Interviewer: What is the target, and where does the binder sit?

Designer: It is the delta subunit of retinal rod rhodopsin-sensitive cGMP 3',5'-cyclic phosphodiesterase, a carrier of prenylated proteins. Our nanobody sits against a patch of strand, loop and helix that mixes hydrophobic and charged side chains. Every structure and binding verdict here comes from computation, not experiment.

Interviewer: Each chain is numbered sequentially, without an antibody scheme. The target is: MNLRDAETGKILWQGTEDLSVPGVEHEARVPKKILKCKAVSRELNFSSAEQMEKFRLEQKVFFKGQCLEEWFFEFGFVIPNSMNTWQSLIEAAPESQMMPANVLTGNVVIETKFYDDNLLVSTSRVRLFYV

The starting nanobody is: QVQLVESGGGLVQAGGSLRLSCAASGFTVYERVMYWYRQAPGKEREWVAAIIRRSPLTEYADSVKGRFTISRDNAKNTVYLQMNSLKPEDTAVYYCYVHYYESYWGQGTQVTVSA

Modelled complex:
Amino acid sequence: MNLRDAETGKILWQGTEDLSVPGVEHEARVPKKILKCKAVSRELNFSSAEQMEKFRLEQKVFFKGQCLEEWFFEFGFVIPNSMNTWQSLIEAAPESQMMPANVLTGNVVIETKFYDDNLLVSTSRVRLFYV
Amino acid sequence: QVQLVESGGGLVQAGGSLRLSCAASGFTVYERVMYWYRQAPGKEREWVAAIIRRSPLTEYADSVKGRFTISRDNAKNTVYLQMNSLKPEDTAVYYCYVHYYESYWGQGTQVTVSA
């Protein structure tokens, strides 16, 4: 997965680990400067052994267990075993950006729920550290 | 239409107290994270406190922790900043802030703390 500054195209963060694995809280170290970006472009590469009719994500931004923001992204139909690239524009979460990095770091958890239409496929959690 | 109106500023001696109010309209304060900022002459605007949506959870800048308390009254759709043990370095214009589809700032209220 790649995160880019949507205005400059510069890579801000690049991850090689599968952060979608359920049952564990993943950790990610992101540069502090991401908090100053107006928008971030996310590139996800994925495949599925199962056909999906309406693949989508629900993401919640938690700060110390409280939901600050919720985001919705829809990909749509997924052909079994196809290789897919999903680019999403993430406008910065202004409420989480108004607190300094030293308050946010280690206290922000991104919860992602992967759906096929109304069927919950999996849930993953990533704790953010701003470095 | 979103509007934030601060009040309660004034002149106070060091060690004194003030309570600032931020009357909000056009949205529900309980549904959003509400913030206080301040800007002293010649300085950048700095974060002071936040109260998290749908939660009693509050956060403070280190410089005010233990002296300032942010709160809200949902019936009045109003956010407060109780400022105790005031110091001359607390002298600033205090701003209420919210993001509700766009960023909104109040007009500010002046707080002056004399030695």
């Amino acid at each position: 997965m790649n995160l880019r500054d949507a205005e400059t195209g510069k890579i801000l963060w690049q991850g090689t680990e599968d952060l979608s694995v359920p049952g564990v809280e993943h950790e990610a170290r992101v540069p502090k400067k991401i908090l100053k970006c107006k928008a971030v472009s996310r590139e996800l590469n994925f495949s599925s052994a199962e056909q999906m009719e309406k693949f989508r994500l629900e993401q919640k931004v938690f700060f110390k267990g409280q939901c600050l923001e919720e985001w919705f992204f829809e990909f749509g139909f997924v052909i079994p075993n196809s290789m897919n690239t999903w680019q999403s524009l993430i406008e910065a979460a202004p409420e989480s950006q108004m607190m300094p990095a030293n308050v946010l770091t280690g206290n922000v958890v991104i919860e992602t729920k992967f759906y096929d239409d109304n069927l919950l496929v999996s849930t993953s959690r990533v704790r953010l550290f701003y470095v | 239409q979103v509007q934030l109106v601060e009040s309660g500023g004034g002149l106070v001696q060091a060690g004194g107290s003030l309570r600032l109010s931020c009357a909000a309209s056009g949205f529900t304060v309980y549904e959003r994270v509400m913030y206080w900022y301040r800007q002293a002459p010649g300085k950048e605007r700095e974060w002071v406190a936040a109260i998290i949506r749908r939660s009693p959870l509050t956060e403070y800048a280190d410089s005010v922790k233990g002296r300032f308390t942010i709160s809200r009254d949902n019936a009045k759709n109003t956010v407060y900043l109780q400022m105790n043990s005031l110091k001359p370095e607390d002298t600033a214009v205090y701003y209420c802030y919210v993001h509700y589809y766009e960023s909104y700032w109040g007009q500010g209220t002046q707080v002056t703390v004399s030695a």

The first step is H99→R, in the binder's CDR3. What happens?

Designer: The histidine rests against target P94. With arginine, predicted binding is weaker. The model cannot place this variant reliably, so there are no contacts to explain why. The start remains the incumbent, the best design so far, on which each new step builds.

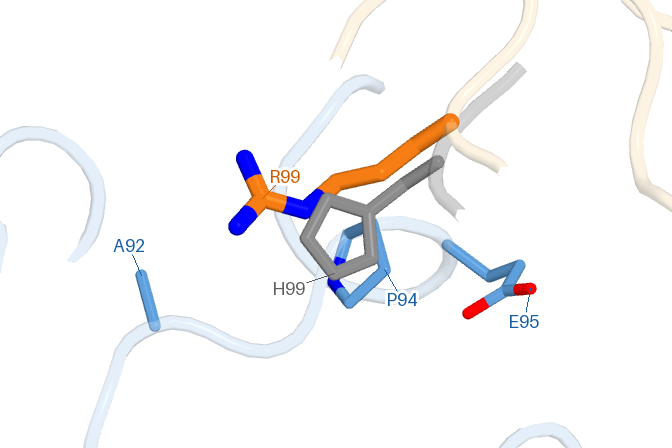
H99→R near target A92, P94 and E95, with the old side chain gray, the new one orange and target residues blue. The close-ups each come from a single predicted structure, whose polar contacts are dashed; a bond that most other predictions lack is treated as absent in the text.

Interviewer: What about R53→E, in CDR2?

Designer: The arginine hydrogen-bonds to the backbone of target C67 and leans on L68. The mutant is far less likely to bind, by the model, and has no dependable pose. Glutamate cannot donate that bond, and the target's nearby E69 and E95 may repel it.

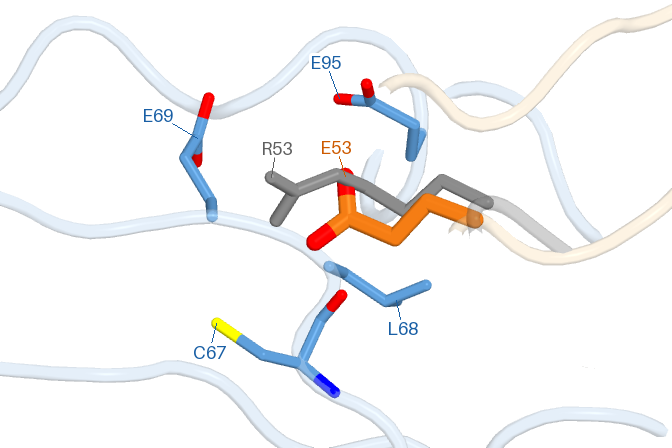
R53→E with target C67, L68, E69 and E95.

Interviewer: And Y97→K, in CDR3?

Designer: The tyrosine has no consistent contact with the target. Lysine is predicted to stabilize the complex and joins the incumbent. It lies against target M98, perhaps because a slim, flexible chain can settle where a rigid ring fits poorly.

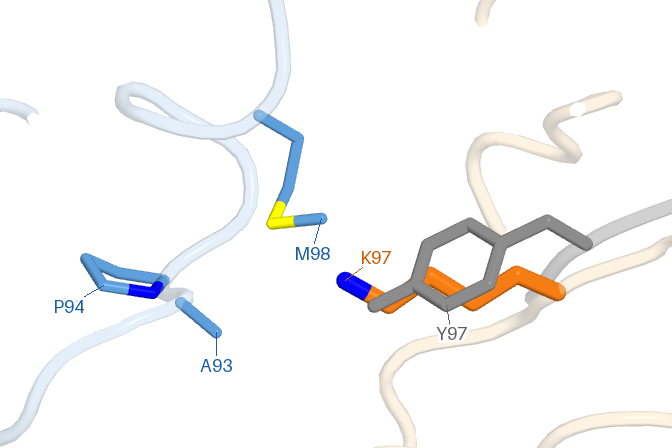
Y97→K with target A93, P94 and M98.

Interviewer: How does S55→Y fare?

Designer: This CDR2 serine sits against target Q66. Tyrosine is far inferior by the score, and no trustworthy pose emerges. The spot may lack room for a ring.

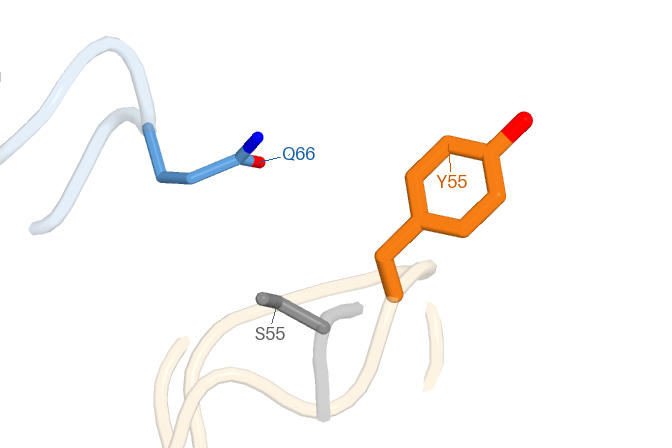
S55→Y beside target Q66.

Interviewer: And L57→K, in the same loop?

Designer: The leucine touches target F63 and K64. Predicted binding is much weaker with lysine. The pose is uncertain, but a positive charge would plausibly be unwelcome beside a hydrophobic ring and another lysine.

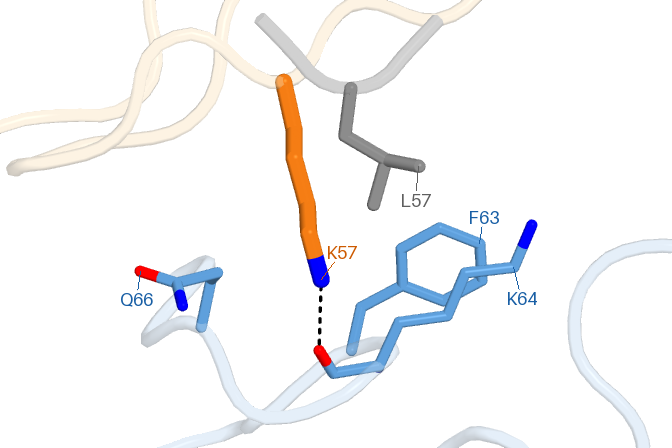
L57→K with target F63, K64 and Q66.

Interviewer: What does Y35→W do in CDR1?

Designer: In the incumbent, the tyrosine hydrogen-bonds to the backbone of target E95 and contacts M98. Tryptophan is predicted to destabilize the complex greatly, leaving no reliable placement. Its larger ring system probably crowds the target.

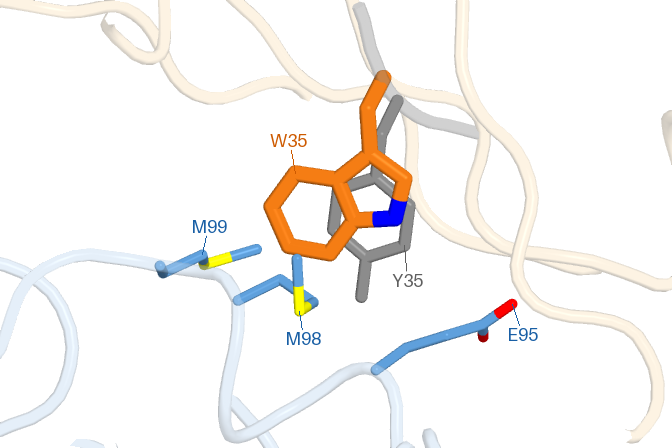
Y35→W with target E95, M98 and M99.

Interviewer: What about L57→I?

Designer: The leucine, again, meets target F63 and K64. Predicted binding is about the same, so leucine stays. Isoleucine keeps the K64 contact and loses F63, while binder I52 picks up target M99. A similar hydrophobic side chain seems tolerated.

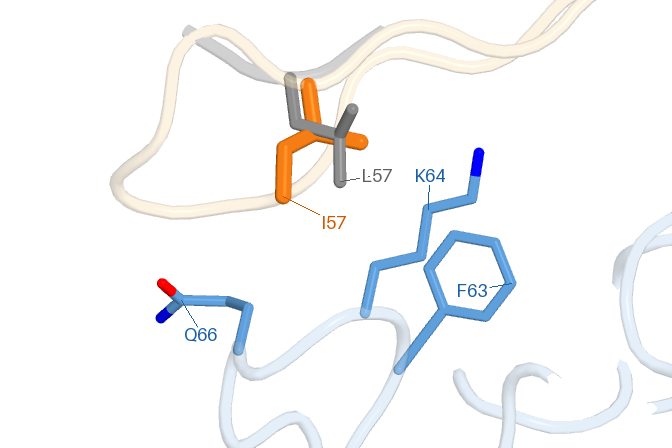
L57→I with target F63, K64 and Q66.

Interviewer: And Y35→G?

Designer: That removes the tyrosine's bond to the target E95 backbone and its ring against M98. The design is far more likely to bind, by the model, and becomes the incumbent. Glycine only grazes M98, but other binder residues engage: V33 contacts target M98, framework W47 hydrogen-bonds to that methionine's backbone, and I52 reaches target M99. Removing bulk apparently lets the surfaces close together, which also fits the tryptophan result. A residue can make contacts of its own while obstructing better ones.

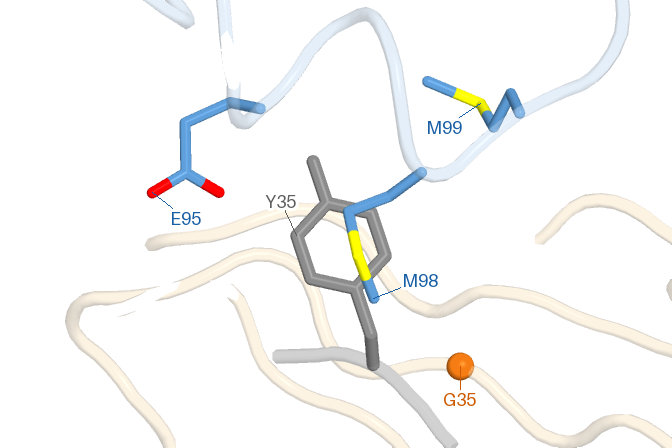
Y35→G with target E95, M98 and M99.

Interviewer: How about R32→K, also in CDR1?

Designer: The arginine forms a salt bridge with target E95. The two designs are about level by the score, and arginine stays. Lysine makes the same bridge, suggesting that either positive side chain serves.

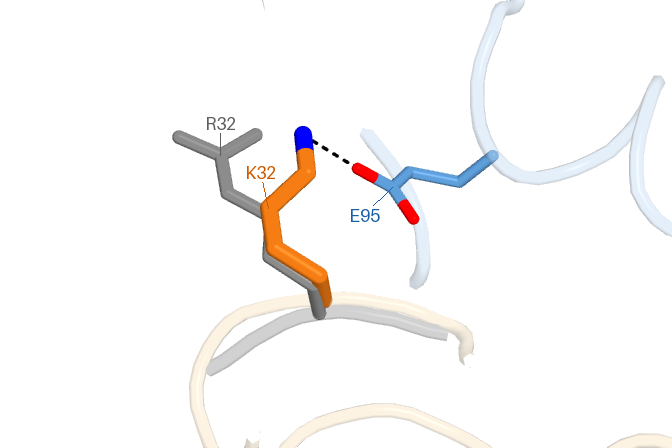
R32→K beside target E95.

Interviewer: What does H99→R do on this incumbent?

Designer: The histidine still rests on target P94. This time predicted binding is essentially unchanged, and histidine is kept. Arginine contacts target P94, Q97 and M98 and hydrogen-bonds to Q97, with no net benefit. The intervening mutations may have made it easier to accommodate.

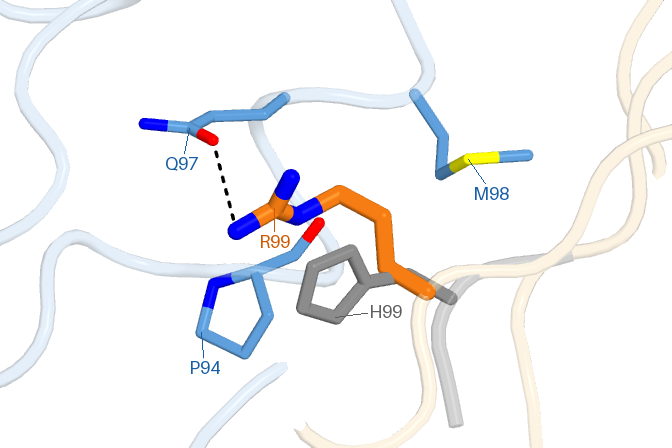
H99→R with target P94, Q97 and M98.

Interviewer: And the pair R54→N + Y101→F?

Designer: Binder R54, in CDR2, only brushes target Q66, and Y101, in CDR3, has no stable partner. Predicted binding is stronger, and both mutations carry forward. The asparagine still brushes Q66, and the phenylalanine lightly meets target A92 and A93. Binder R53 also gains a hydrogen bond to the target L68 backbone and a salt bridge with E95. The loops may be settling differently, but neither mutation can take the credit alone.

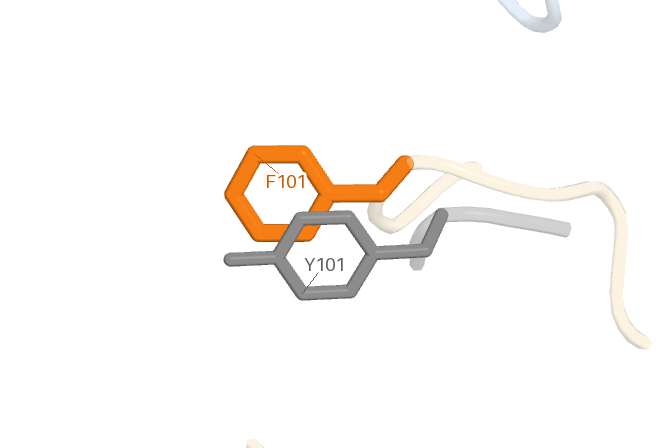
Y101→F, with no target residue near enough to be drawn.

Interviewer: What follows from F101→D?

Designer: The phenylalanine skims target A92 and A93. Aspartate is inferior by the score and finds no lasting contact. Binder H99 loses its contact with target A93 and its hydrogen bonds to the A93 and P94 backbone, though it now leans on P94 and binder R32 bridges to target E95. A charge beside this nonpolar stretch may shift CDR3.

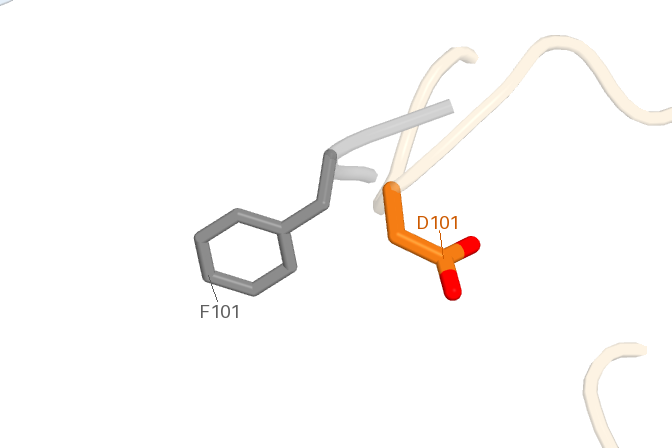
F101→D, with no target residue within drawing range.

Interviewer: And R32→Q + F101→E?

Designer: In the incumbent, both touch the target lightly, R32 at E95 and F101 at the two alanines. The double mutant is less likely to bind, by the model. Glutamine still grazes E95, while glutamate has no steady partner. Despite some new packing elsewhere, binder R53 loses its salt bridge and H99 lets go of target A93. This resembles the aspartate result, but the two mutations cannot be separated here.

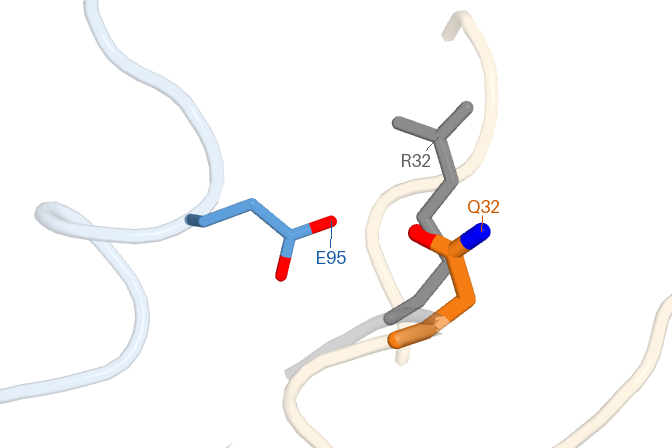
R32→Q beside target E95.

Interviewer: What about R53→I?

Designer: The arginine lies along target L68, bonds to its backbone and pairs with E95. Predicted binding is far weaker with isoleucine, which touches only target Q66. Binder H99 also loses its backbone bonds. Taken with the glutamate result, this suggests the position needs arginine's reach, positive charge and hydrogen-bond donors.

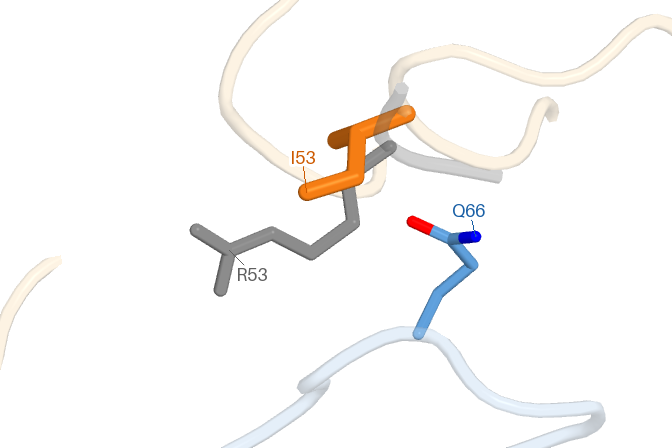
R53→I beside target Q66, with the old binder laid onto the new pose.

Interviewer: How does K97→Y fare?

Designer: The lysine lies against target M98. Restoring tyrosine is predicted to destabilize the complex substantially. The ring also contacts M98, and some contacts appear with target P94 and E95, but binder W47 and H99 lose their bonds to the backbone of target M98 and A93, respectively. The ring probably props the surfaces apart, consistent with the earlier gain from lysine.

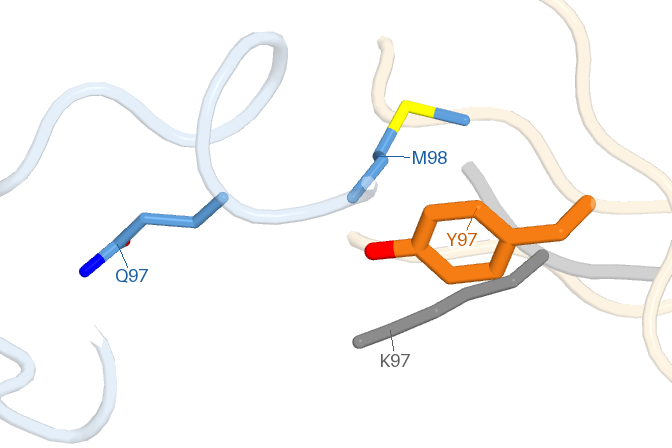
K97→Y with target Q97 and M98.

Interviewer: And R32→M?

Designer: The arginine is only just in contact with target E95. Methionine is inferior by the score. It grazes E95 too, but binder H99 trades its bonds to the target A93 and P94 backbone for simple contact with P94. Since lysine is tolerated, positive charge near E95 may help even without a steady salt bridge.

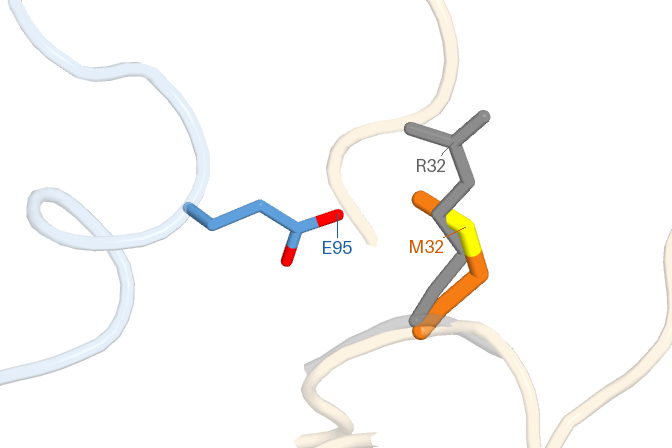
R32→M beside target E95.

Interviewer: What does I52→W do in CDR2?

Designer: The isoleucine nestles among target F63, Q66 and M99. With tryptophan, the design is much less likely to bind, by the model. The ring reaches target F63, L68, E95 and M99, and new contacts include a salt bridge from binder R53 to target E69. However, binder V33 loses its backbone bond to target E95, and binder R53 and S55 no longer rest on target L68 and Q66. The extra bulk seems to push its neighbors out of place.

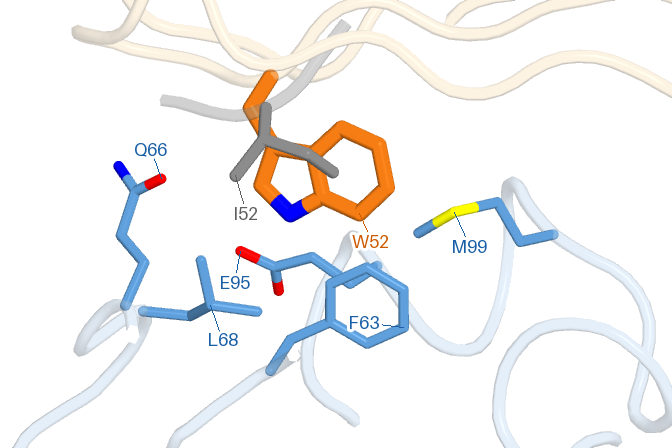
I52→W with target F63, Q66, L68, E95 and M99.

Interviewer: Which design comes out on top?

Designer: The one carrying Y35→G + R54→N + Y97→K + Y101→F. Its predicted binding is far stronger than the start's, and its interface is modelled with confidence. Its sequence is: QVQLVESGGGLVQAGGSLRLSCAASGFTVYERVMGWYRQAPGKEREWVAAIIRNSPLTEYADSVKGRFTISRDNAKNTVYLQMNSLKPEDTAVYYCKVHYFESYWGQGTQVTVSA

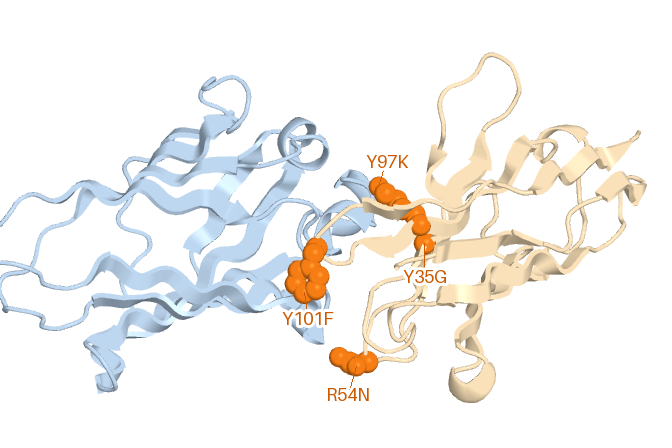
The final complex, with the target pale blue, the binder pale orange and side chains that differ from the start as orange spheres.

Interviewer: So what does this target want from a binder?

Designer: The predictions favor a close hydrophobic fit, secured by backbone hydrogen bonds. Binder V33, W47, A50, I52 and K97 cover the target's M98, M99, P100 and V103, while binder I52, L57 and E59 surround target F63. Binder W47, R53 and H99 bond to the target's backbone, and salt bridges join binder R53 to target E95 and binder E59 to target K64. Binder V33, W47, A50 and E59 are never varied, so their roles rest on modelled contacts alone.

On the binder, the model prefers glycine at 35, lysine at 97, arginine at 53, a positive charge at 32, medium aliphatic side chains at 52 and 57, and a small one at 55. Asparagine at 54 and phenylalanine at 101 are favored as a pair. It disfavors negative charge at 53 or 101, lysine at 57, and large aromatic rings at 35, 52, 55 or 97, even where a ring adds contacts of its own.